The binder covers a surface of a UspA domain-containing protein formed by a helix, the strand and acidic loop beside it, and the end of a second helix. It is a nanobody (VHH) of 116 residues, numbered sequentially along the chain rather than by an antibody scheme. Every structure and binding outcome here is computed, with no measured affinity behind it.

Target sequence: MPGSPRDLDAILAPIDGSDCSFRALEFATGMAAQYDATLDVVHVTDEESAATDDLRTRARTLLDAAAIPTDLEVVEELDLEFRPAEQVGKTVLHLVTDRGYDHVVMGHHGSGTFERALIGSAAETVVEADRVPVTIVP

Starting binder: EVKLVESGGGLVQPGGSLRLSCAASGSDPSFSLMGWYRQTPGKQRDLVADILGDDLTFYGDSVKGRFTISRDNTKNTVYLQMNSLKPEDTAVYYCYGRKNLRDKYWGQGTQVTVSS

Computed backbone of the complex, before any changes:
């Protein structure tokens, strides 16, 4: 038999500190509440810093307001060399495979330019892999 | 302890083919991600190809269409079929595996030389 419709039980929200990624996180908290799903929040970086602590604080504030007991998980990826967005996308796919997330919510990484907004390379990598439903939040 | 052992390297003429193998052995030889990097002297290691789970593959731009990665999880082995080899493919090829996002394992490397 072809597969059954998917349940929505576990959501992954990667963030990078941009306002767009936090709008995506806020959307993910609403989705988690509506579907009674778990929500995990991750940040992929090659080195923790004071900026990482700011991310934890901002994420904690948003998650507390949504009554979600999850803390930001910082994932250190030492191979963020010449293709950092692709490596972030692969890390997200690795987490999906290892932990069984059935949905990913990601921000659209817009620039401040007149050019068309682009799906960030990380989101593009996840979408192109066709392994998990993805919501892209502008 | 887990070991990754490469085989199949050697000397080949331009346009030729080689097949690399990498077998994982030890107390817990399974990996969620396995693949290959290569390095030429004086340069950083470059991704050649890797495979996540059974069939989700990633390739470096310079090898797409010429190289094919596959794995046999029952043997804990990853394969790299390298076709249409060019002198630019000359490098030491390293098997690579990840059990989780922090634990990375590297093989000893096998030399591939593409030369007349």
């Amino acid at each position: 038999m072809p597969g059954s419709p998917r349940d929505l039980d576990a959501i992954l929200a990667p963030i990078d500190g941009s306002d767009c990624s936090f709008r995506a996180l806020e959307f993910a908290t609403g989705m988690a509440a509506q579907y009674d799903a778990t929500l995990d929040v991750v940040h992929v970086t090659d080195e923790e810093s004071a900026a990482t602590d700011d991310l934890r604080t901002r994420a904690r504030t948003l998650l507390d307001a949504a009554a979600i007991p999850t803390d930001l998980e910082v994932v250190e990826e030492l191979d963020l060399e010449f293709r950092p967005a692709e490596q972030v996308g692969k890390t997200v796919l690795h987490l999906v495979t290892d932990r069984g997330y059935d949905h990913v919510v990601m921000g659209h990484h817009g620039s401040g330019t007149f050019e068309r907004a682009l799906i960030g390379s990380a989101a593009e990598t996840v979408v192109e892999a066709d392994r998990v439903p993805v919501t892209i939040v502008p | 302890e887990v070991k990754l052992v490469e085989s199949g390297g050697g000397l080949v003429q331009p346009g030729g083919s080689l097949r690399l193998s990498c077998a994982a052995s030890g107390s817990d030889p399974s990996f969620s991600l396995m693949g290959w990097y290569r390095q030429t002297p004086g340069k950083q290691r470059d991704l050649v190809a890797d495979i996540l789970g059974d069939d989700l593959t990633f390739y470096g731009d310079s090898v797409k269409g010429r190289f094919t990665i596959s794995r046999d999880n029952t043997k804990n082995t990853v394969y790299l079929q390298m076709n249409s080899l060019k002198p630019e493919d000359t490098a030491v090829y390293y098997c690579y595996g990840r059990k989780n996002l922090r634990d990375k394992y590297w093989g000893q490397g096998t030399q591939v030389t593409v030369s007349s």

At the start, the binder's CDR2 lies against target Lys90, Leu93 and His94 and reaches Ala129 and Arg131. CDR1 also meets His94, while CDR3 spans the main helix, the strand and the loop. Each variant is made from and compared with the template, the best design so far.

## Variant 1: P29S, K104R

Binding is evaluated for P29S with K104R, which is predicted to neither help nor hurt. CDR1 position 29 has no steady contact in either form. In CDR3, Lys104 forms salt bridges with target Glu77 and Asp79, whereas arginine hydrogen-bonds to the Glu76 backbone and rests against Leu78. Binder Leu101 also loses contact with target Thr91. Gains and losses may balance, and the template stays.

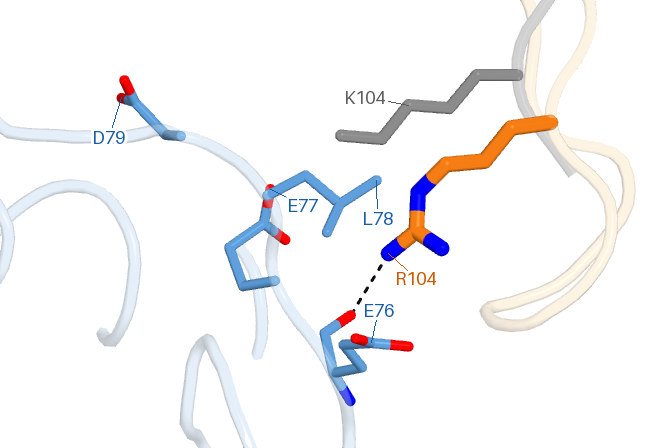
K104R near target Glu76, Glu77, Leu78 and Asp79, with the old side chain gray, the new one orange and target residues blue. Each close-up shows one of several predicted models, with close polar atoms joined by dashes; some don't hold up in repeat predictions, and the text doesn't count them.

## Variant 2: L33Q, F58D

For this binder, L33Q with F58D is predicted to hinder binding severely. Leu33 in CDR1 only grazes target His94, while Phe58 in CDR2 lies against Lys90. The variant has no reliable docking position and is dropped. Losing the ring is a plausible cause, but the edits are not separated.

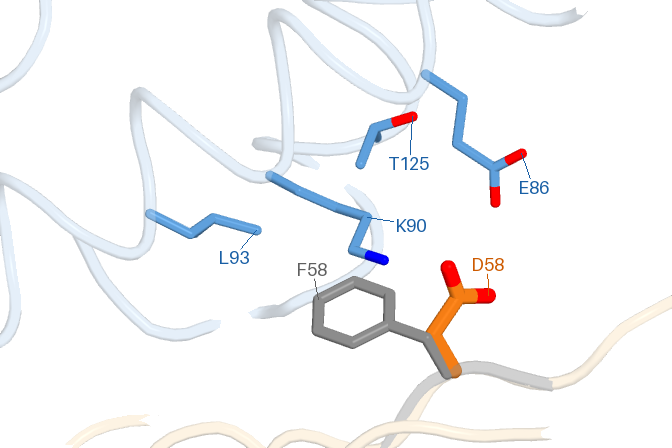
F58D laid onto the template's pose, near target Glu86, Lys90 and Leu93.

## Variant 3: S32P, Y59P

When you put S32P and Y59P into the binder, predicted affinity holds. Proline removes Ser32's hydrogen bond to target His94, and CDR2 position 59 brushes Arg83 either way. Binder Asp50 gains packing against target Lys90, while binder Lys104 loses its bridge to Glu77. The serine's bond appears dispensable, but neither edit is kept.

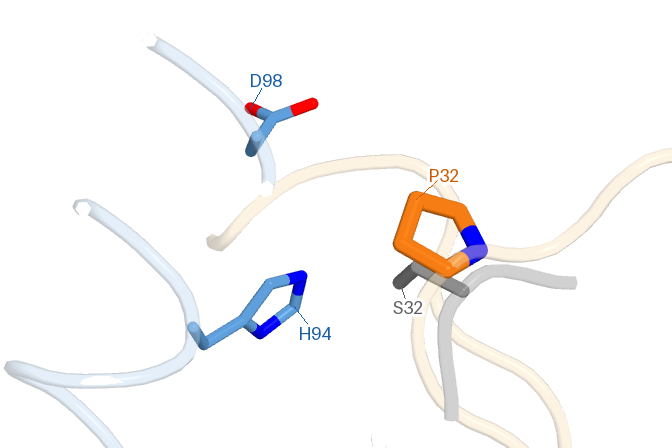
S32P beside target His94 and Asp98.

## Variant 4: F58E

Binding is evaluated for F58E, which is predicted to hurt greatly. Phe58's contact with target Lys90 gives way to a complex that cannot be modelled with confidence. Although glutamate could pair with lysine, this site seems to prefer a ring against the lysine's hydrocarbon stem. Phe58 stays.

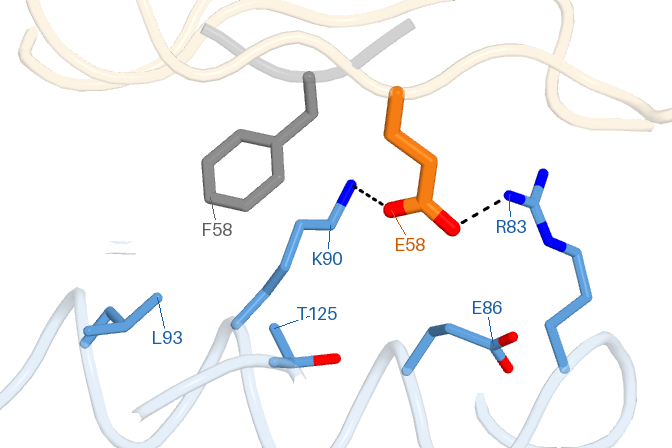
F58E near target Glu86, Lys90 and Leu93.

## Variant 5: F58L, Y96F, K99F

For this binder, F58L, Y96F and K99F together are predicted to hinder binding severely. In CDR3, Tyr96 and Lys99 only skim target Asp79 and Asp98, respectively, so Phe58 on Lys90 is the firmest contact altered. No dependable pose emerges, and the template stays. Leucine may be a poor substitute for the ring, though the other edits could contribute.

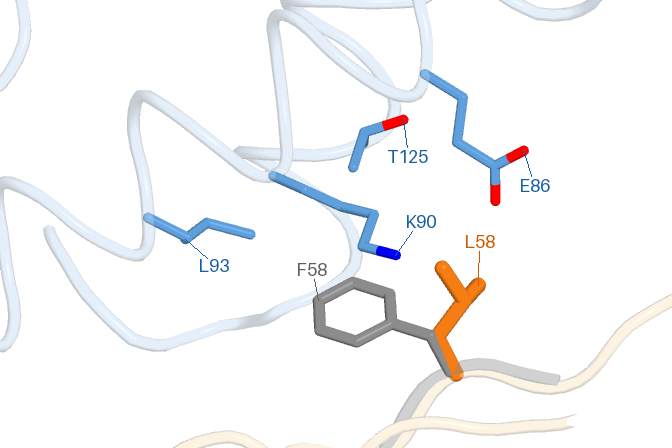
F58L laid onto the template's pose, near target Lys90 and Leu93.

## Variant 6: D50G

When you put D50G into the binder, predicted affinity falls. Glycine removes the CDR2 salt bridge to target Lys90, and the binder's placement becomes uncertain. That lysine probably needs a partner for its charge as well as cover for its stem. Asp50 is retained.

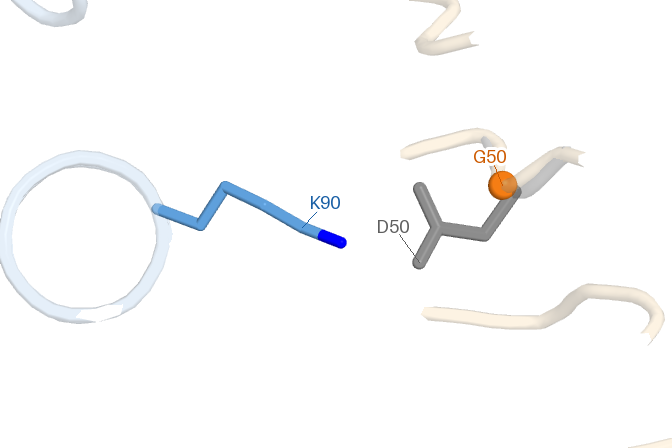
D50G laid onto the template's pose, beside target Lys90.

## Variant 7: D50Y, L101M

Binding is evaluated for D50Y with L101M, which is predicted to hurt greatly. Tyrosine cannot reproduce Asp50's salt bridge to target Lys90. Methionine replaces a branched CDR3 side chain nestled among target Val75, Thr91, His94 and Leu95. Either could explain the lack of a credible pose, and both are discarded.

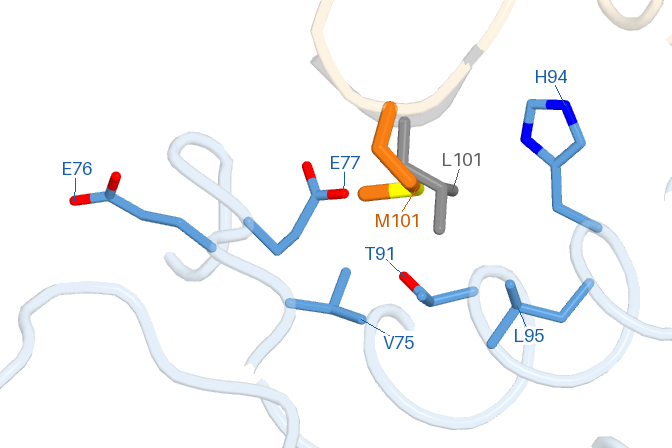
L101M laid onto the template's pose, among target Val75, Thr91, His94 and Leu95.

## Variant 8: L56Y, Y96R

For this binder, L56Y with Y96R is predicted to hinder binding severely. Leu56 in CDR2 fits against target Leu93, Ala129 and Arg131, while Tyr96 is marginal. Tyrosine may be too bulky at position 56, but the unresolved complex cannot show which edit is responsible. The template stays.

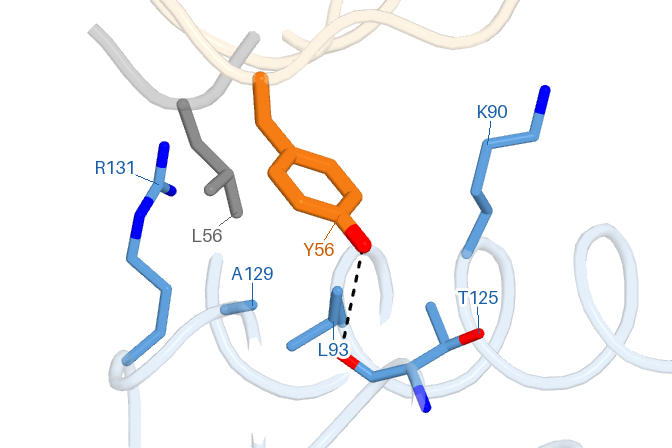
L56Y near target Leu93, Ala129 and Arg131.

## Variant 9: S32L

When you put S32L into the binder, predicted affinity rises. Serine's hydrogen bond to target His94 is replaced by leucine packing along His94, Thr97 and Asp98. Covering more of the helix apparently outweighs both that bond and the loss of binder Lys104's bridge to target Glu77. This variant becomes the template.

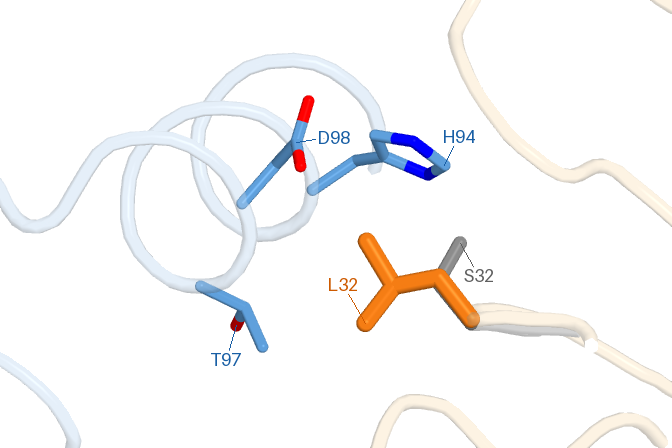
S32L beside target His94, Thr97 and Asp98.

## Variant 10: L32M, L33I, R102F

Binding is evaluated for L32M, L33I and R102F, which together are predicted to hurt greatly. Leu32 lies along target His94, Thr97 and Asp98, Leu33 grazes His94, and Arg102 in CDR3 has no steady partner. Disturbed helix packing is one possibility, but no trustworthy pose is available to check it. None is kept.

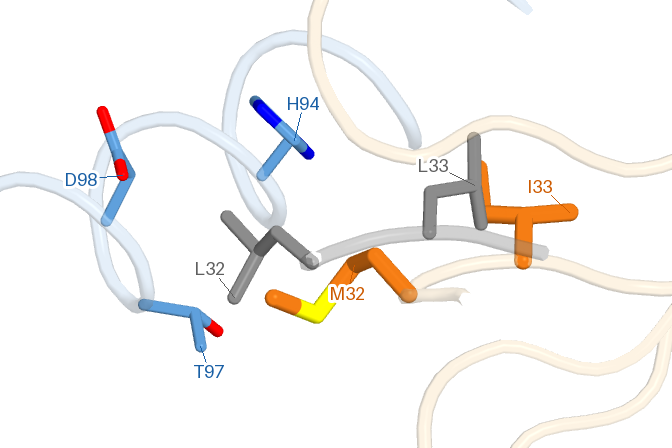
L32M and L33I near target His94, Thr97 and Asp98.

## Variant 11: L33Q, R98L, R102Y

For this binder, L33Q, R98L and R102Y together are predicted to help binding. Gln33 hydrogen-bonds to target His94, which leucine only brushed. Leu98 in CDR3 packs against the same histidine, replacing an arginine by now in slight contact with it and Glu77. Tyr102 gains a hydrogen bond to target Glu73.

The pose shifts, and framework Tyr37 now packs against and hydrogen-bonds to target Asp79. No single edit can take the credit, though Gln33's presence here points to F58D as the likelier problem in variant 2. This is the new template.

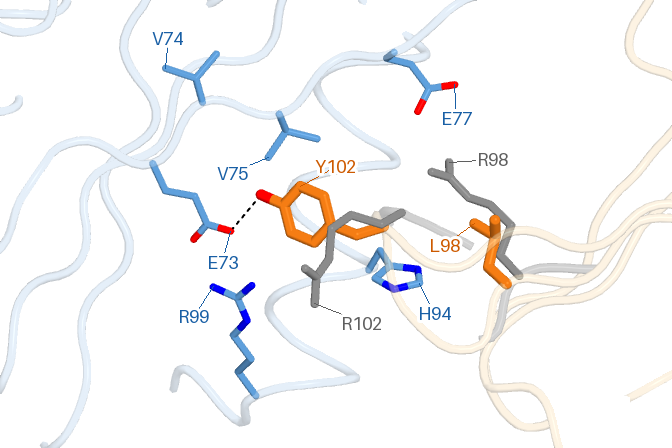
R102Y and R98L near target Glu73, Val75, Glu77 and His94.

## Variant 12: Y59W, L101G, Y102T

When you put Y59W, L101G and Y102T into the binder, predicted affinity falls sharply. Trp59 loses tyrosine's light contact with target Arg83 and Glu86. Gly101 makes backbone hydrogen bonds to target His94 and Asp98 but vacates leucine's pocket. Thr102 trades the bond to Glu73 for packing against Val75. These new contacts probably cannot repay the lost nonpolar burial, and the template stays.

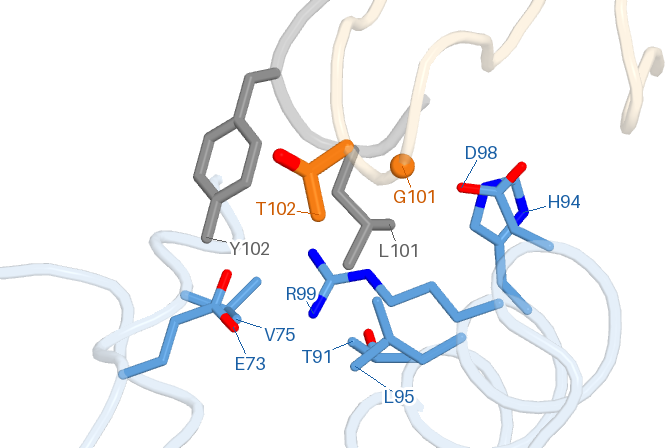
L101G and Y102T near target Glu73, Val75, His94 and Asp98.

## Variant 13: L32F, L52K, N100Y

Binding is evaluated for L32F, L52K and N100Y, which together are predicted to hurt greatly. Leu32 and CDR2's Leu52 cover the target helix around His94 and Thr97, with Leu52 also reaching Leu93. Asn100 in CDR3 only skims His94 and Asp98. Added bulk or a buried charge could explain why docking becomes uncertain. All are rejected.

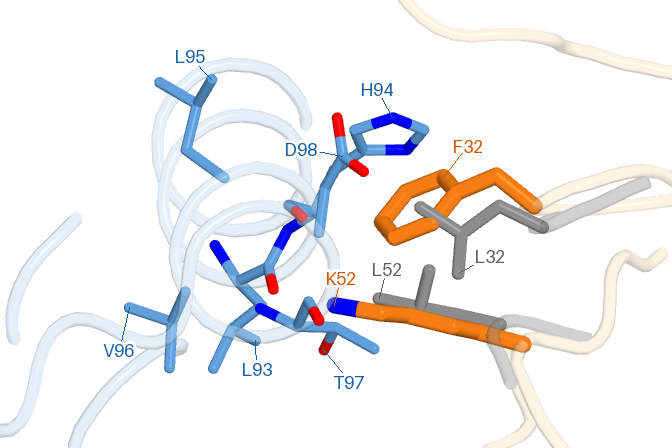
L52K and L32F laid onto the template's pose, near target Leu93, His94 and Thr97.

## Variant 14: Y96R, D103N

For this binder, Y96R with D103N is predicted to help binding. Tyr96 has no steady contact in the template, whereas Arg96 forms a salt bridge with target Glu77, despite nearby positive Lys90. CDR3 position 103 has no steady partner before or after.

In the framework, Tyr37 moves from target Asp79 to Leu80, Arg45 makes a backbone-to-backbone hydrogen bond with Glu81, and Asp46 pairs with Arg83. Both edits make the binder more positive, which plausibly suits the acidic loop. Arg96 also appeared in variant 8, so L56Y or the earlier template may explain that result. This variant becomes the template.

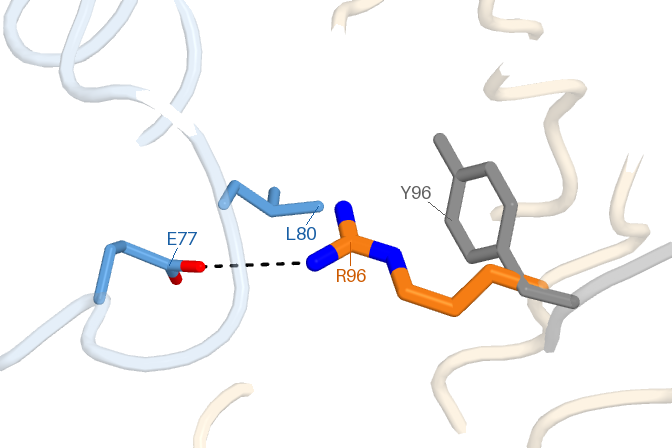
Y96R near target Glu77 and Leu80.

## Variant 15: L32H, Q33N, L101M

When you put L32H, Q33N and L101M into the binder, predicted affinity falls sharply. All three original side chains meet target His94. Histidine is more polar than leucine, asparagine may be too short for Gln33's hydrogen bond, and methionine changes the shape filling the pocket. With no convincing pose, the cause stays open and the template stands.

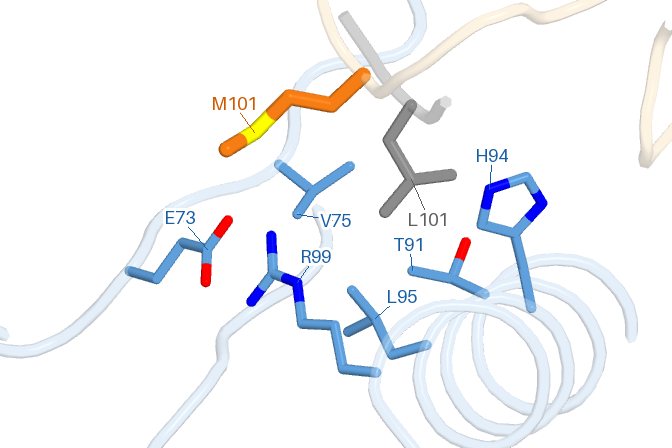
L101M laid onto the template's pose, among target Val75, Thr91, His94 and Leu95.

## Variant 16: L101N

Binding is evaluated for L101N, which is predicted to hurt greatly. Packing against target Val75, Thr91, His94 and Leu95 gives way to a backbone hydrogen bond with Asp98, and the pose shifts. Binder Lys99 gains a backbone bond to target His94, and Tyr102 swaps Glu73 for Glu77 and Thr91, but the framework contacts of Tyr37 and Arg45 are lost. Asparagine is near leucine in size, so the pocket seems to require nonpolar character. Leu101 stays.

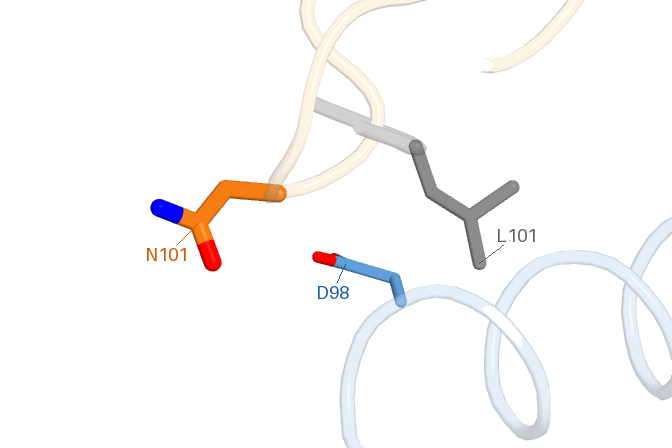
L101N near target Asp98, with the old binder laid onto the new pose.

## Variant 17: L52Y, Y59T

For this binder, L52Y with Y59T is predicted to hinder binding severely. Leu52 sits against target Leu93, His94 and Thr97, while Tyr59 only grazes Glu86. Crowding at position 52 is the likelier explanation, although the variant's placement is too uncertain to confirm it. Neither edit is kept.

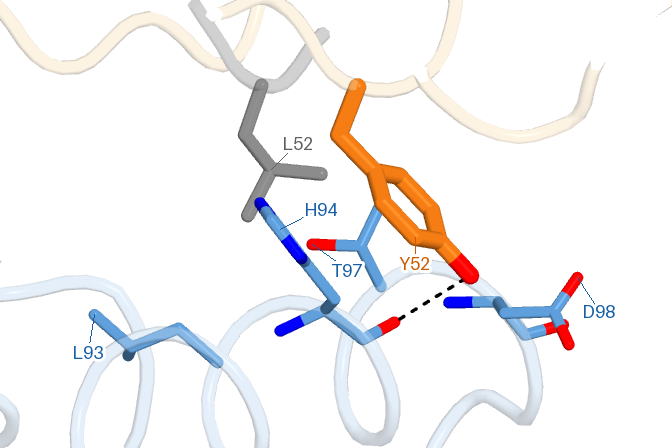
L52Y beside target Leu93, His94 and Thr97.

## Variant 18: L56E

When you put L56E into the binder, predicted affinity falls sharply. Leu56 packs against target Leu93, Ala129 and Arg131, and with glutamate no reliable complex emerges. Burying a charge against the nonpolar residues probably costs more than pairing with the arginine could return. Leu56 stays.

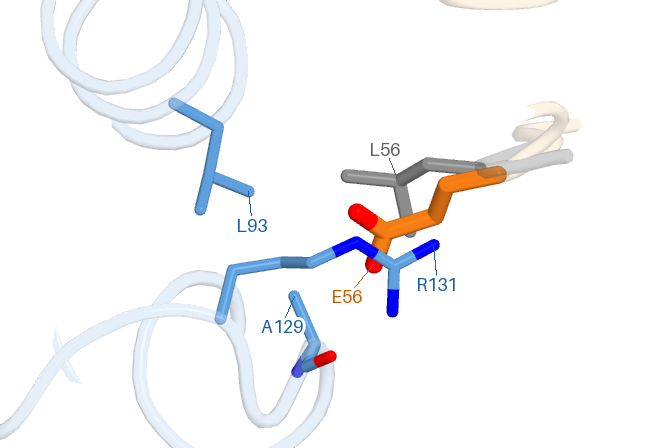
L56E laid onto the template's pose, near target Leu93, Ala129 and Arg131.

## What the target wants

The best design overall is variant 14, carrying S32L, L33Q, Y96R, R98L, R102Y and D103N. It has a confidently modelled interface and is predicted to bind far better than the start.

Final binder: EVKLVESGGGLVQPGGSLRLSCAASGSDPSFLQMGWYRQTPGKQRDLVADILGDDLTFYGDSVKGRFTISRDNTKNTVYLQMNSLKPEDTAVYYCRGLKNLYNKYWGQGTQVTVSS

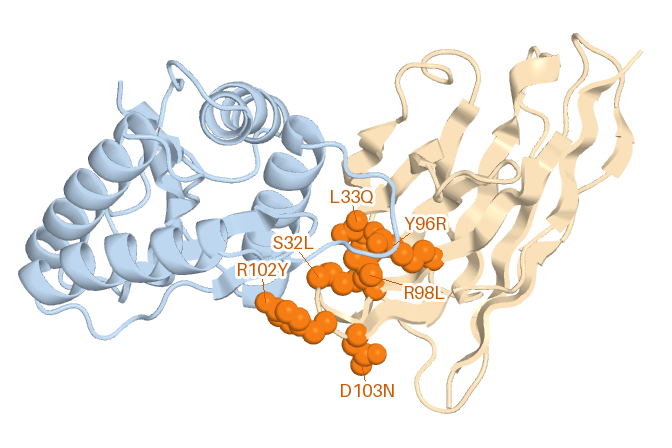
The final complex, with the target pale blue, the binder pale orange and side chains that differ from the start as orange spheres.

The predictions favor a nonpolar core on the target's main helix. Binder Leu101 fills the pocket by Val75 and Leu95, Leu56 covers Leu93 and Ala129, and Leu32 lies along His94 and Thr97. Target Lys90 is best served by both an acid at binder position 50 and an aromatic ring at 58. Single edits support each of these choices, while Leu52, Leu98 and the Gln33 hydrogen bond around target His94 rest on combined edits.

At the rim, the models favor complementary polar groups: binder Arg96 and Lys104 at target Glu77, Tyr102 at Glu73, Asp46 at Arg83 and Asp55 at Arg131. Framework Tyr37, Gln44 and Trp106 cover target Leu80.

The predictions argue against acids at binder positions 56 and 58, removing the charge at 50, and a polar side chain at 101. Less certainly, they disfavor glycine or methionine at 101 and aromatic replacements for the leucines at 32, 52 and 56.